Interviewer: A histidine lies on one of the target's strands, beside a methionine and among several glutamates. What protein are we looking at?

Designer: A glyoxalase/fosfomycin resistance/dioxygenase domain-containing protein from Paenibacillus, possibly just one domain of it. All structures here are modelled, so every effect on binding is a prediction, not a measurement.

Interviewer: The target sequence is MVDAGTMGYDQEKQDELSMSQSQSTCSSRGGLILKISSQVYVKGSLDAVDRYCRAFGLEKVLEIKNEAGNEYMHCELVRNGQLFMAVSEAPKDCDTSPKTSWQTMAFNVYDMGSEEAVRQAFDILQEGGTVIDPPGPCDWNAYCSNVIDRFGVFWWIAI

The starting binder, a 74-residue minibinder, is SRNRRRFDRAIRRVLREMGKQSPEVEKLLQELPFTDPEEAVEGVISRLQESGDESEEIAARLRAVLRSIAWYFR

In silico complex, binder last:
């Protein structure tokens, strides 16, 4: 029986959103393949997890908080039983500024299913962030948005 | 030290939470001596790496969580 973690790897959105080479889905269950998963380090990880769960309909499946209960040392988020991302509190000396963190990386989330889903995610992500492209038609997609959230994470979200 | 003790407690919590989600991890935790958290983690990872591709995925996930914990306490 395939466990939920293995099924999540077969449909990892990171692999679909990354600029990496395409990978065989047939071999991901039993072969030796190169894999990637996404994890963000942010300041304000409880707030980040709450926002991402609301923006993308995610569930928390592994929650390792600090002893004070006010930061995630690690939190795994899934969608439909498949690993979507992990969130951890950034070390104190890490630069997570929204002005600089977005410059080299982005997450591309597509197949949101509807314009309303894109707008609802945008509304959550843009709070305290920077809007690059508000929801609307875009060059290579019928409906998308680009936003840097309050944690410095750069999102492209699309139908 | 306080950070060592906090790290050790975090590792125990990770193993407990992973055991709740994975019958394989739970079984390993019941079979292995569990007196030192770092030894427990190493034993669990070693056994998972010997058990095939699906168990290796669980080991990789556990290593990623432990990395997150290590960064938190750096």
């Amino acid at each position: 029986m395939v466990d939920a973690g293995t099924m999540g790897y077969d449909q990892e959105k990171q692999d679909e959103l990354s600029m990496s080479q395409s990978q065989s889905t047939c071999s991901s269950r039993g072969g030796l393949i190169l894999k990637i998963s996404s994890q963000v380090y942010v300041k304000g990880s409880l707030d980040a997890v709450d926002r991402y769960c609301r923006a993308f309909g995610l569930e928390k499946v592994l929650e390792i908080k600090n002893e004070a209960g006010n930061e995630y040392m690690h939190c795994e988020l899934v969608r439909n039983g498949q690993l979507f991302m992990a969130v951890s509190e950034a070390p104190k000396d890490c630069d997570t500024s929204p002005k600089t963190s977005w410059q080299t990386m982005a997450f591309n989330v597509y197949d949101m299913g509807s314009e309303e889903a894109v707008r609802q995610a945008f509304d959550i992500l843009q709070e305290g962030g920077t809007v690059i492209d508000p929801p609307g038609p875009c060059d290579w997609n019928a409906y998308c948005s680009n936003v840097i959230d309050r944690f410095g994470v750069f999102w492209w979200i699309a139908i | 030290s306080r950070n060592r003790r906090r790290f050790d407690r975090a590792i125990r919590r990770v193993l407990r939470e992973m055991g709740k989600q994975s019958p394989e991890v739970e079984k390993l935790l019941q079979e292995l001596p569990f007196t030192d958290p770092e030894e427990a983690v190493e034993g669990v990872i070693s056994r998972l790496q010997e058990s095939g591709d699906e168990s290796e995925e669980i080991a990789a996930r556990l290593r990623a969580v432990l990395r997150s914990i290590a960064w938190y306490f750096r």

How do they meet?

Designer: Binder helix 1 runs along target residues V61 to E67. Helix 4 covers that histidine, the target's H74, and both helices touch its neighbor M73. The starting design is the current lead.

Interviewer: Take V65F+S68K+F73L. Binder V65 and S68 rest on target H74, S68 also hydrogen-bonds to target Q39, H74 and S88, and binder F73 contacts target M73. Does this cost us binding?

Designer: Yes, predicted binding falls sharply, and no reliable pose emerges. Lysine is probably too long for the serine's polar niche, and phenylalanine may crowd the histidine, but their effects can't be separated.

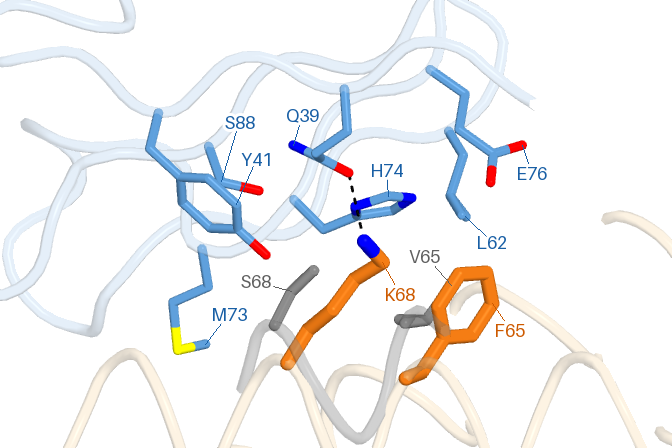
Binder S68K and V65F near target Q39, H74 and S88, with old side chains gray, new ones orange and target residues blue. The close-ups each come from a single predicted structure, whose polar contacts are dashed; the text follows the consensus of the predictions, so the two can differ.

Interviewer: In V14I+V65L, binder V14 starts against target I64, and V65 against target H74. Enhancing, neutral or detrimental?

Designer: Detrimental, as modelled. Both keep their partners, and L65 also reaches target L62, so the contacts don't explain the loss. The current lead stays.

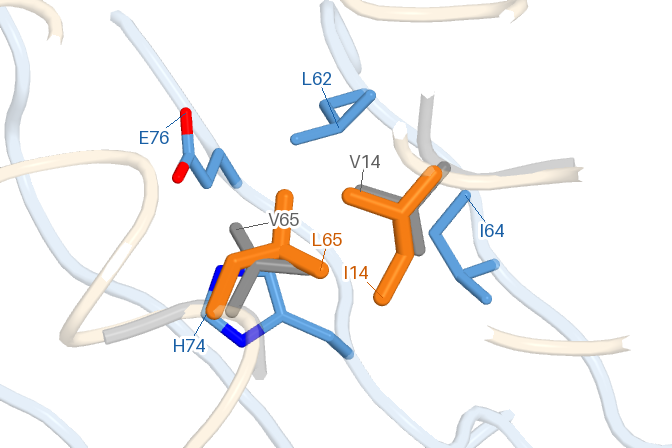
Binder V65L and V14I with target L62, I64 and H74.

Interviewer: R9I+E57Q replaces binder residues that form salt bridges, R9 with target E67 and E57 with target K35. Is affinity left intact?

Designer: No, predicted affinity drops, and the binder's placement becomes uncertain. Both charges go with no evident replacement contact, which may be the trouble.

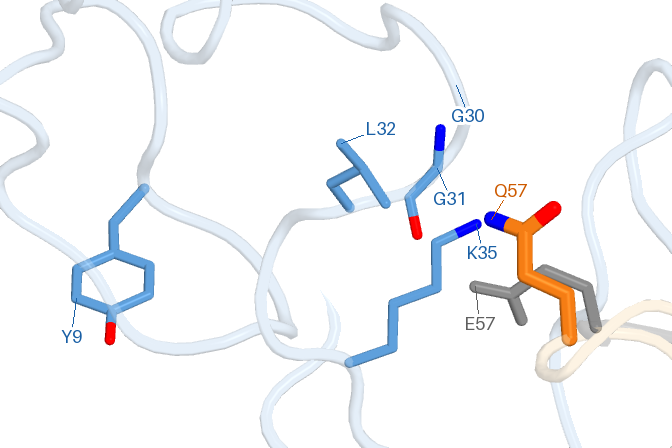
Binder E57Q with target L32 and K35.

Interviewer: Say we engineer E57D+R61K+V65T+Y72V. Besides the E57 and V65 contacts, binder R61 pairs with target E76, while Y72 hydrogen-bonds to target N66 and E71 and lies against M73 and E89. Gain, loss or no real change?

Designer: A large predicted loss, with no trustworthy pose. Shorter charged side chains may miss their partners, and valine offers neither tyrosine's broad ring nor its hydroxyl.

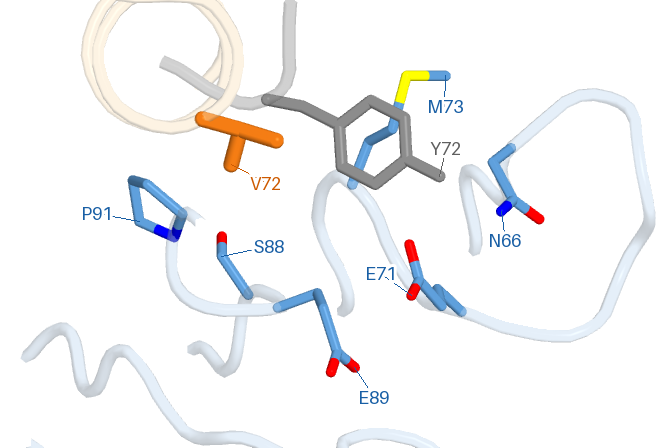
Binder Y72V with target N66, E71, M73 and E89.

Interviewer: Binder E17 leans on target I64, M18 on target L62, and A64 just grazes target H74. Verdict on E17M+M18N+A64V?

Designer: Detrimental in the prediction. M17 keeps the contact and V64 only brushes target Q39 and H74, but N18 loses hold. The pose moves, breaking binder Q21's hydrogen bond to the target V61 backbone and R61's packing against target E76. Asparagine is plausibly too short and polar to cover a leucine.

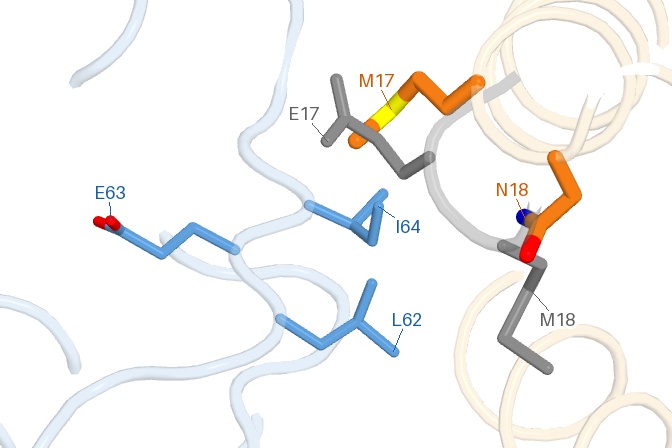
Binder E17M and M18N along target L62, E63 and I64.

Interviewer: Does V14F+A64P+I69Y weaken binding? Binder V14 meets target I64, A64 skims target H74, and I69 sits on target M73.

Designer: Yes, severely by prediction, and no convincing complex forms. Proline tends to disrupt a helix, and the new rings may not fit where smaller side chains do.

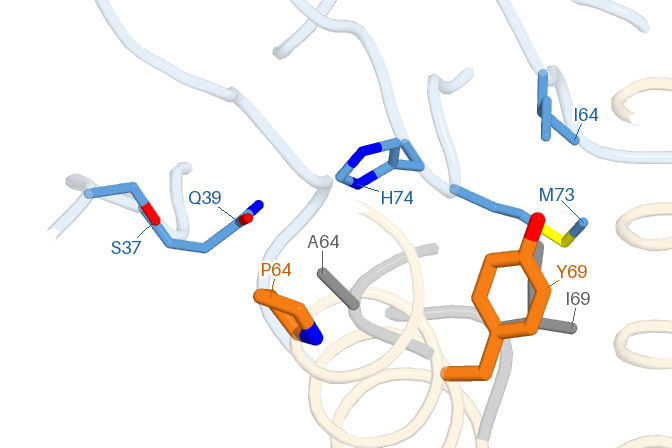
Binder I69Y and A64P near target Q39, M73 and H74.

Interviewer: R9F+Q21R+E54Q+I69H changes binder R9, paired with target E67; Q21, bonded to the target V61 backbone; I69, on target M73; and E54, which has no lasting partner. Any cost?

Designer: Yes, a heavy predicted cost, with the pose unresolved. Polar contacts along helix 1 are at risk, and histidine may be a poor substitute for isoleucine against a methionine.

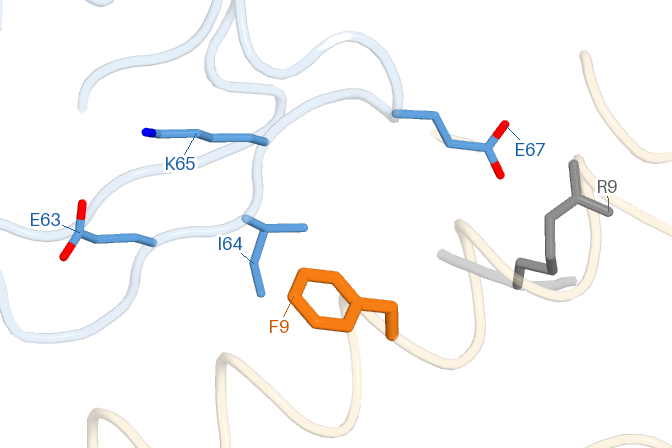
Binder R9F, laid onto the earlier design's pose, near target K65 and E67.

Interviewer: How would you classify E54R+E57L+I69K? Binder E54 is clear of the target, E57 pairs with target K35, and I69 covers target M73.

Designer: Strongly detrimental, the prediction says, and the binder finds no dependable position. Burying lysine's charge against methionine is a likely problem, though it isn't tested alone.

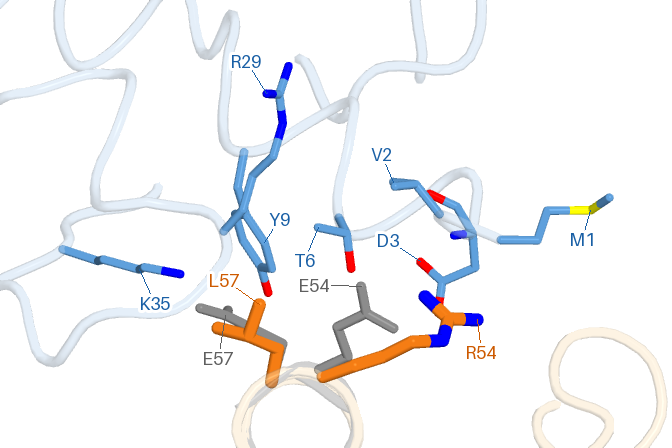
Binder E57L and E54R, laid onto the earlier design's pose, near target Y9, R29 and K35.

Interviewer: Does affinity survive R9Y+A64D+V65Q? Binder R9 has its bridge to target E67, A64 is at the edge of target H74, and V65 presses on that ring.

Designer: No, computed affinity falls steeply, with no credible pose. Polar groups may be unwelcome over the histidine, and the aspartate could be repelled by nearby target E76.

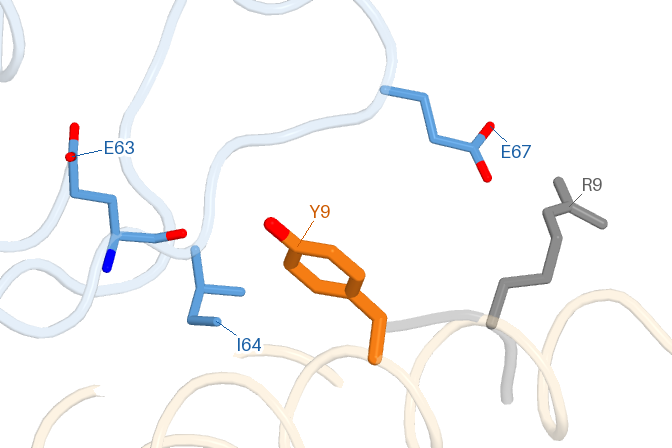
Binder R9Y, laid onto the earlier design's pose, near target I64 and E67.

Interviewer: Suppose we make R13D+E54K+I58M. Binder R13 hydrogen-bonds to the target K65 backbone, while E54 and I58 make no stable contact. Gain, loss or neither?

Designer: No real change is predicted. D13 only grazes target I64, and the others stay off the target, so the arginine's bond looks dispensable. We keep the current lead.

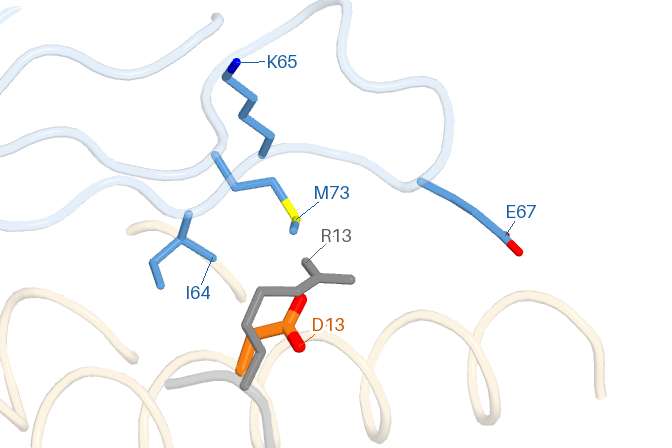
Binder R13D with target I64, K65 and E67.

Interviewer: And the verdict on R6E+R13E? Binder R6 hardly reaches target E67, and R13 has that bond to the target K65 backbone.

Designer: Beneficial in the model, and this mutant becomes the current lead. E6 settles against target N66, E67 and M73 and hydrogen-bonds to the E67 backbone, despite the like charges. E13 rests on target I64, which binder E17 leaves. Binder R9 trades its salt bridge for a bond to the target K65 backbone. The closer fit of helix 1 seems to outweigh the repulsion.

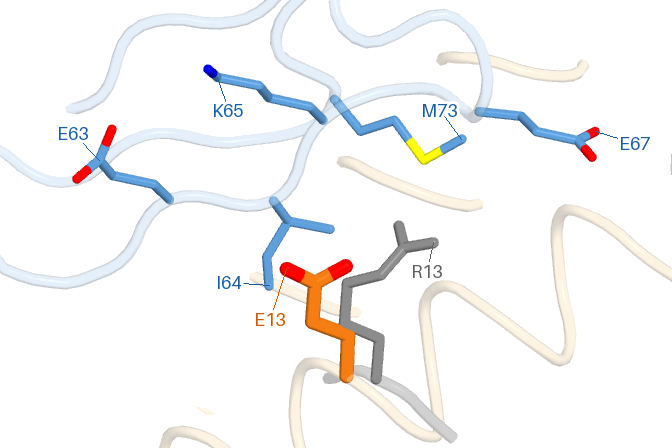
Binder R13E with target I64, K65 and E67.

Interviewer: Does E50Q+S51G+E57F+W71N weaken binding? Binder E50 and S51 have no regular partners, E57 pairs with target K35, and W71 lies on target Y41 and P91.

Designer: No, it is predicted to strengthen it, giving us a new current lead. F57 packs against target L83, N71 hydrogen-bonds to target Y41, and Q50 and G51 stay out of contact. Hydrophobic burial may repay the lost salt bridge, but the credit belongs to the group.

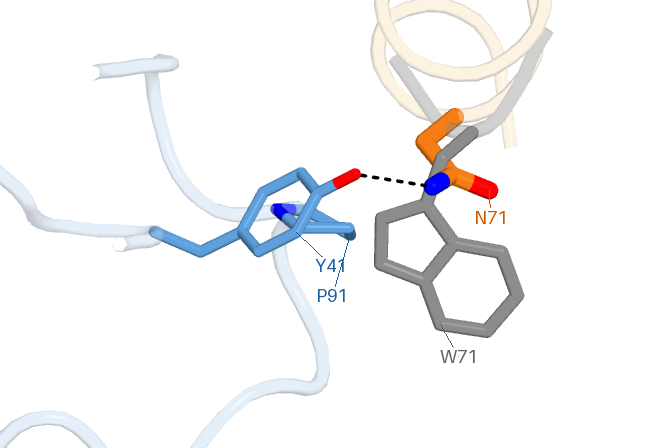
Binder W71N with target Y41 and P91.

Interviewer: In E6K+E13W+E56L, binder E6 starts on target E67 and M73, E13 on target I64, and E56 away from the target. Do we pay for it?

Designer: Yes, modelled binding declines, so the current lead stands. K6 scarcely touches target E67, W13 stays on target I64, and L56 skims target G30. Binder R9 returns to its salt bridge and gives up the backbone bond, and I69 loses a contact with target I64. Opposite charge at position 6 apparently can't replace a snug fit.

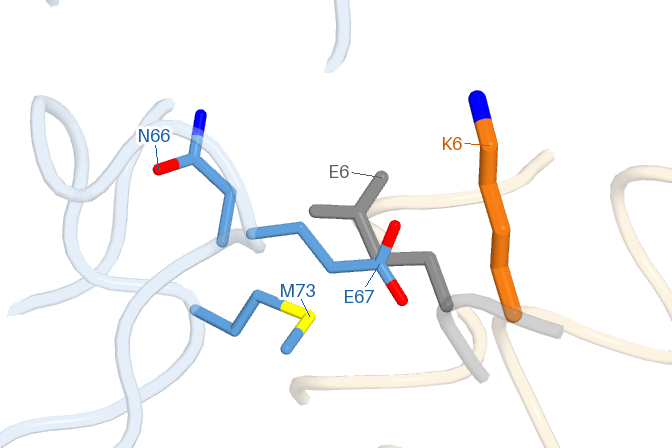
Binder E6K with target N66, E67 and M73.

Interviewer: Classify E17Q+A60D+A64M. Binder E17 now just brushes target L62, A60 has no firm contact, and A64 grazes target H74.

Designer: Enhancing, by prediction, and it takes over as the current lead. Q17 packs on target L62 and hydrogen-bonds to the E63 backbone. D60 forms a salt bridge with target K35, M64 spreads across target H74, E76 and A86, and binder N71 now also leans on target Y41. Flexible methionine probably fills space that alanine leaves empty, though any of the substitutions could contribute.

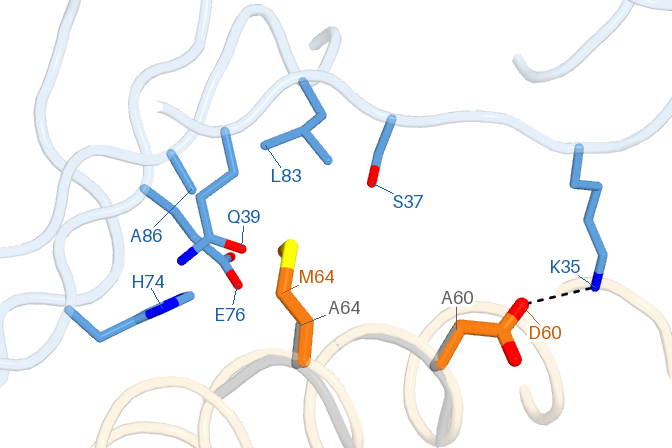
Binder A64M and A60D with target K35, H74, E76 and A86.

Interviewer: Does D53Y+Y72K leave affinity intact? Binder D53 is off the target, while Y72 sits among target N66, E71, M73 and E89.

Designer: No, predicted affinity plunges. Y53 finds no partner, and K72 hydrogen-bonds to the target E89 backbone. The binder slides: M18, Q21 and F57 abandon their partners, while M18, K20 and F57 pick up target Q14, D15 and S22 respectively. That suggests the tyrosine at 72 anchors the pose in a way lysine cannot, even among glutamates.

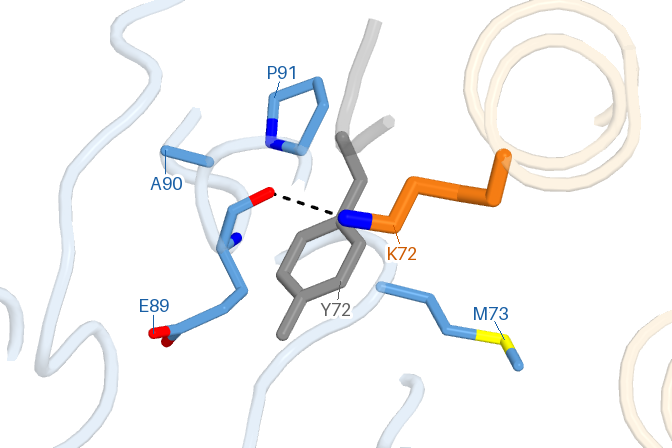
Binder Y72K, with the old binder laid onto the new pose, near target M73, E89 and P91.

Interviewer: Say we put in R2H+R61Y. Binder R2 lightly touches target E67, and R61 packs and forms a salt bridge with target E76. Gain, loss or no change?

Designer: A large computed loss. H2 remains marginal, and Y61 hydrogen-bonds to target E76 and contacts L62. But the pose shifts, pulling binder M18, F57 and M64 off target L62, L83 and H74 respectively. A rigid, neutral ring seems a poor stand-in for arginine here.

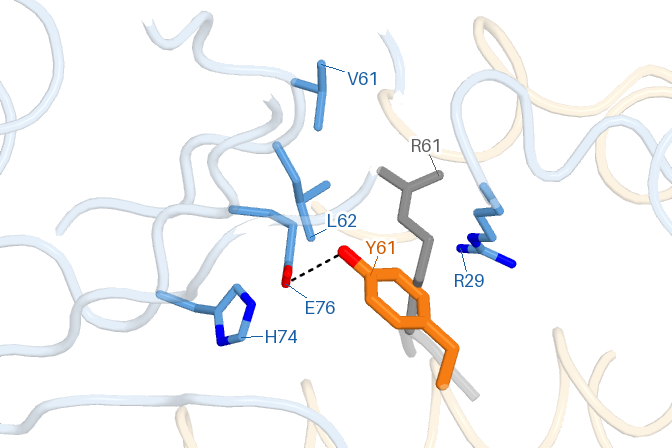
Binder R61Y with target L62, H74 and E76.

Interviewer: Binder R9 bonds to the target K65 backbone, A10 tucks against target M73, and Y72 holds target N66, E71, M73 and E89. Verdict on R9E+A10Y+Y72I?

Designer: Heavily detrimental as predicted, with no settled pose. Glutamate can't donate arginine's hydrogen bond, tyrosine may overfill alanine's space, and isoleucine lacks the ring and hydroxyl at 72.

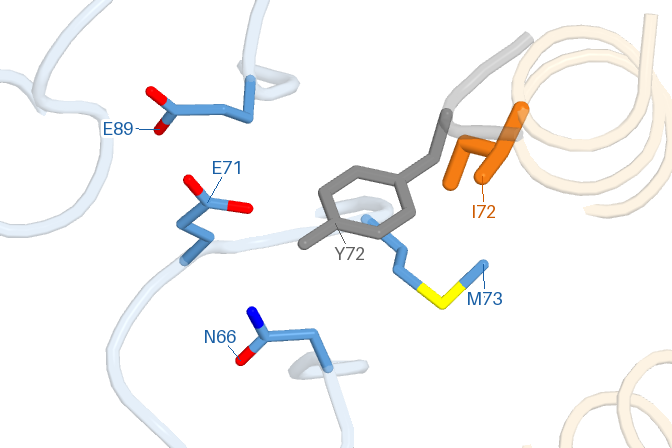
Binder Y72I with target N66, E71, M73 and E89.

Interviewer: Which design comes out best overall?

Designer: The one carrying R6E+R13E, E50Q+S51G+E57F+W71N and E17Q+A60D+A64M. It is predicted to bind far better than the start, with a confidently modelled interface.

Its sequence is SRNRREFDRAIREVLRQMGKQSPEVEKLLQELPFTDPEEAVEGVISRLQQGGDESEFIADRLRMVLRSIANYFR

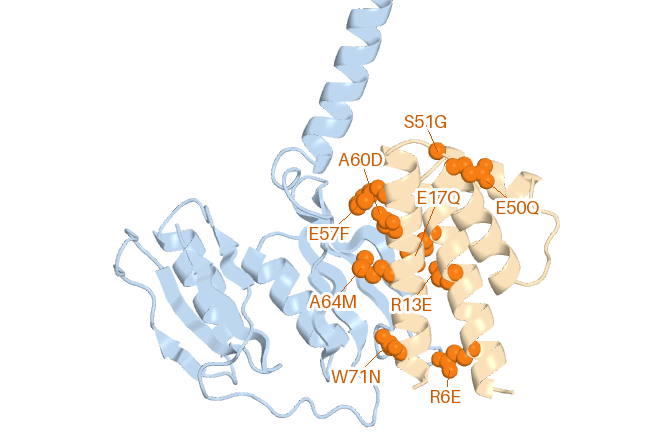
The final complex, with the target pale blue, the binder pale orange and side chains that differ from the start as orange spheres.

Interviewer: So what does this target want from a binder?

Designer: The predictions favor close, mostly nonpolar packing over its strands: binder A10, I69 and F73 on target M73, V14 on target I64, M18 on target L62, F57 on target L83, and M64 and V65 on target H74. They favor keeping small, polar S68 among target Q39, H74 and S88, and aromatic Y72 bonded to target N66 and E71.

Around that core, they favor binder E6, R9, Q17 and Q21 hydrogen-bonding to the target's backbone, and N71 to target Y41. Binder D60 and R61 supply the opposite charges for target K35 and E76.

They disfavor replacing binder Y72 or R61, enlarging A10 or S68, putting polar side chains at 18, 65 or 69, placing proline in helix 4, and choosing residues by charge alone. Every mutant combines substitutions, so these preferences for single positions remain inferences.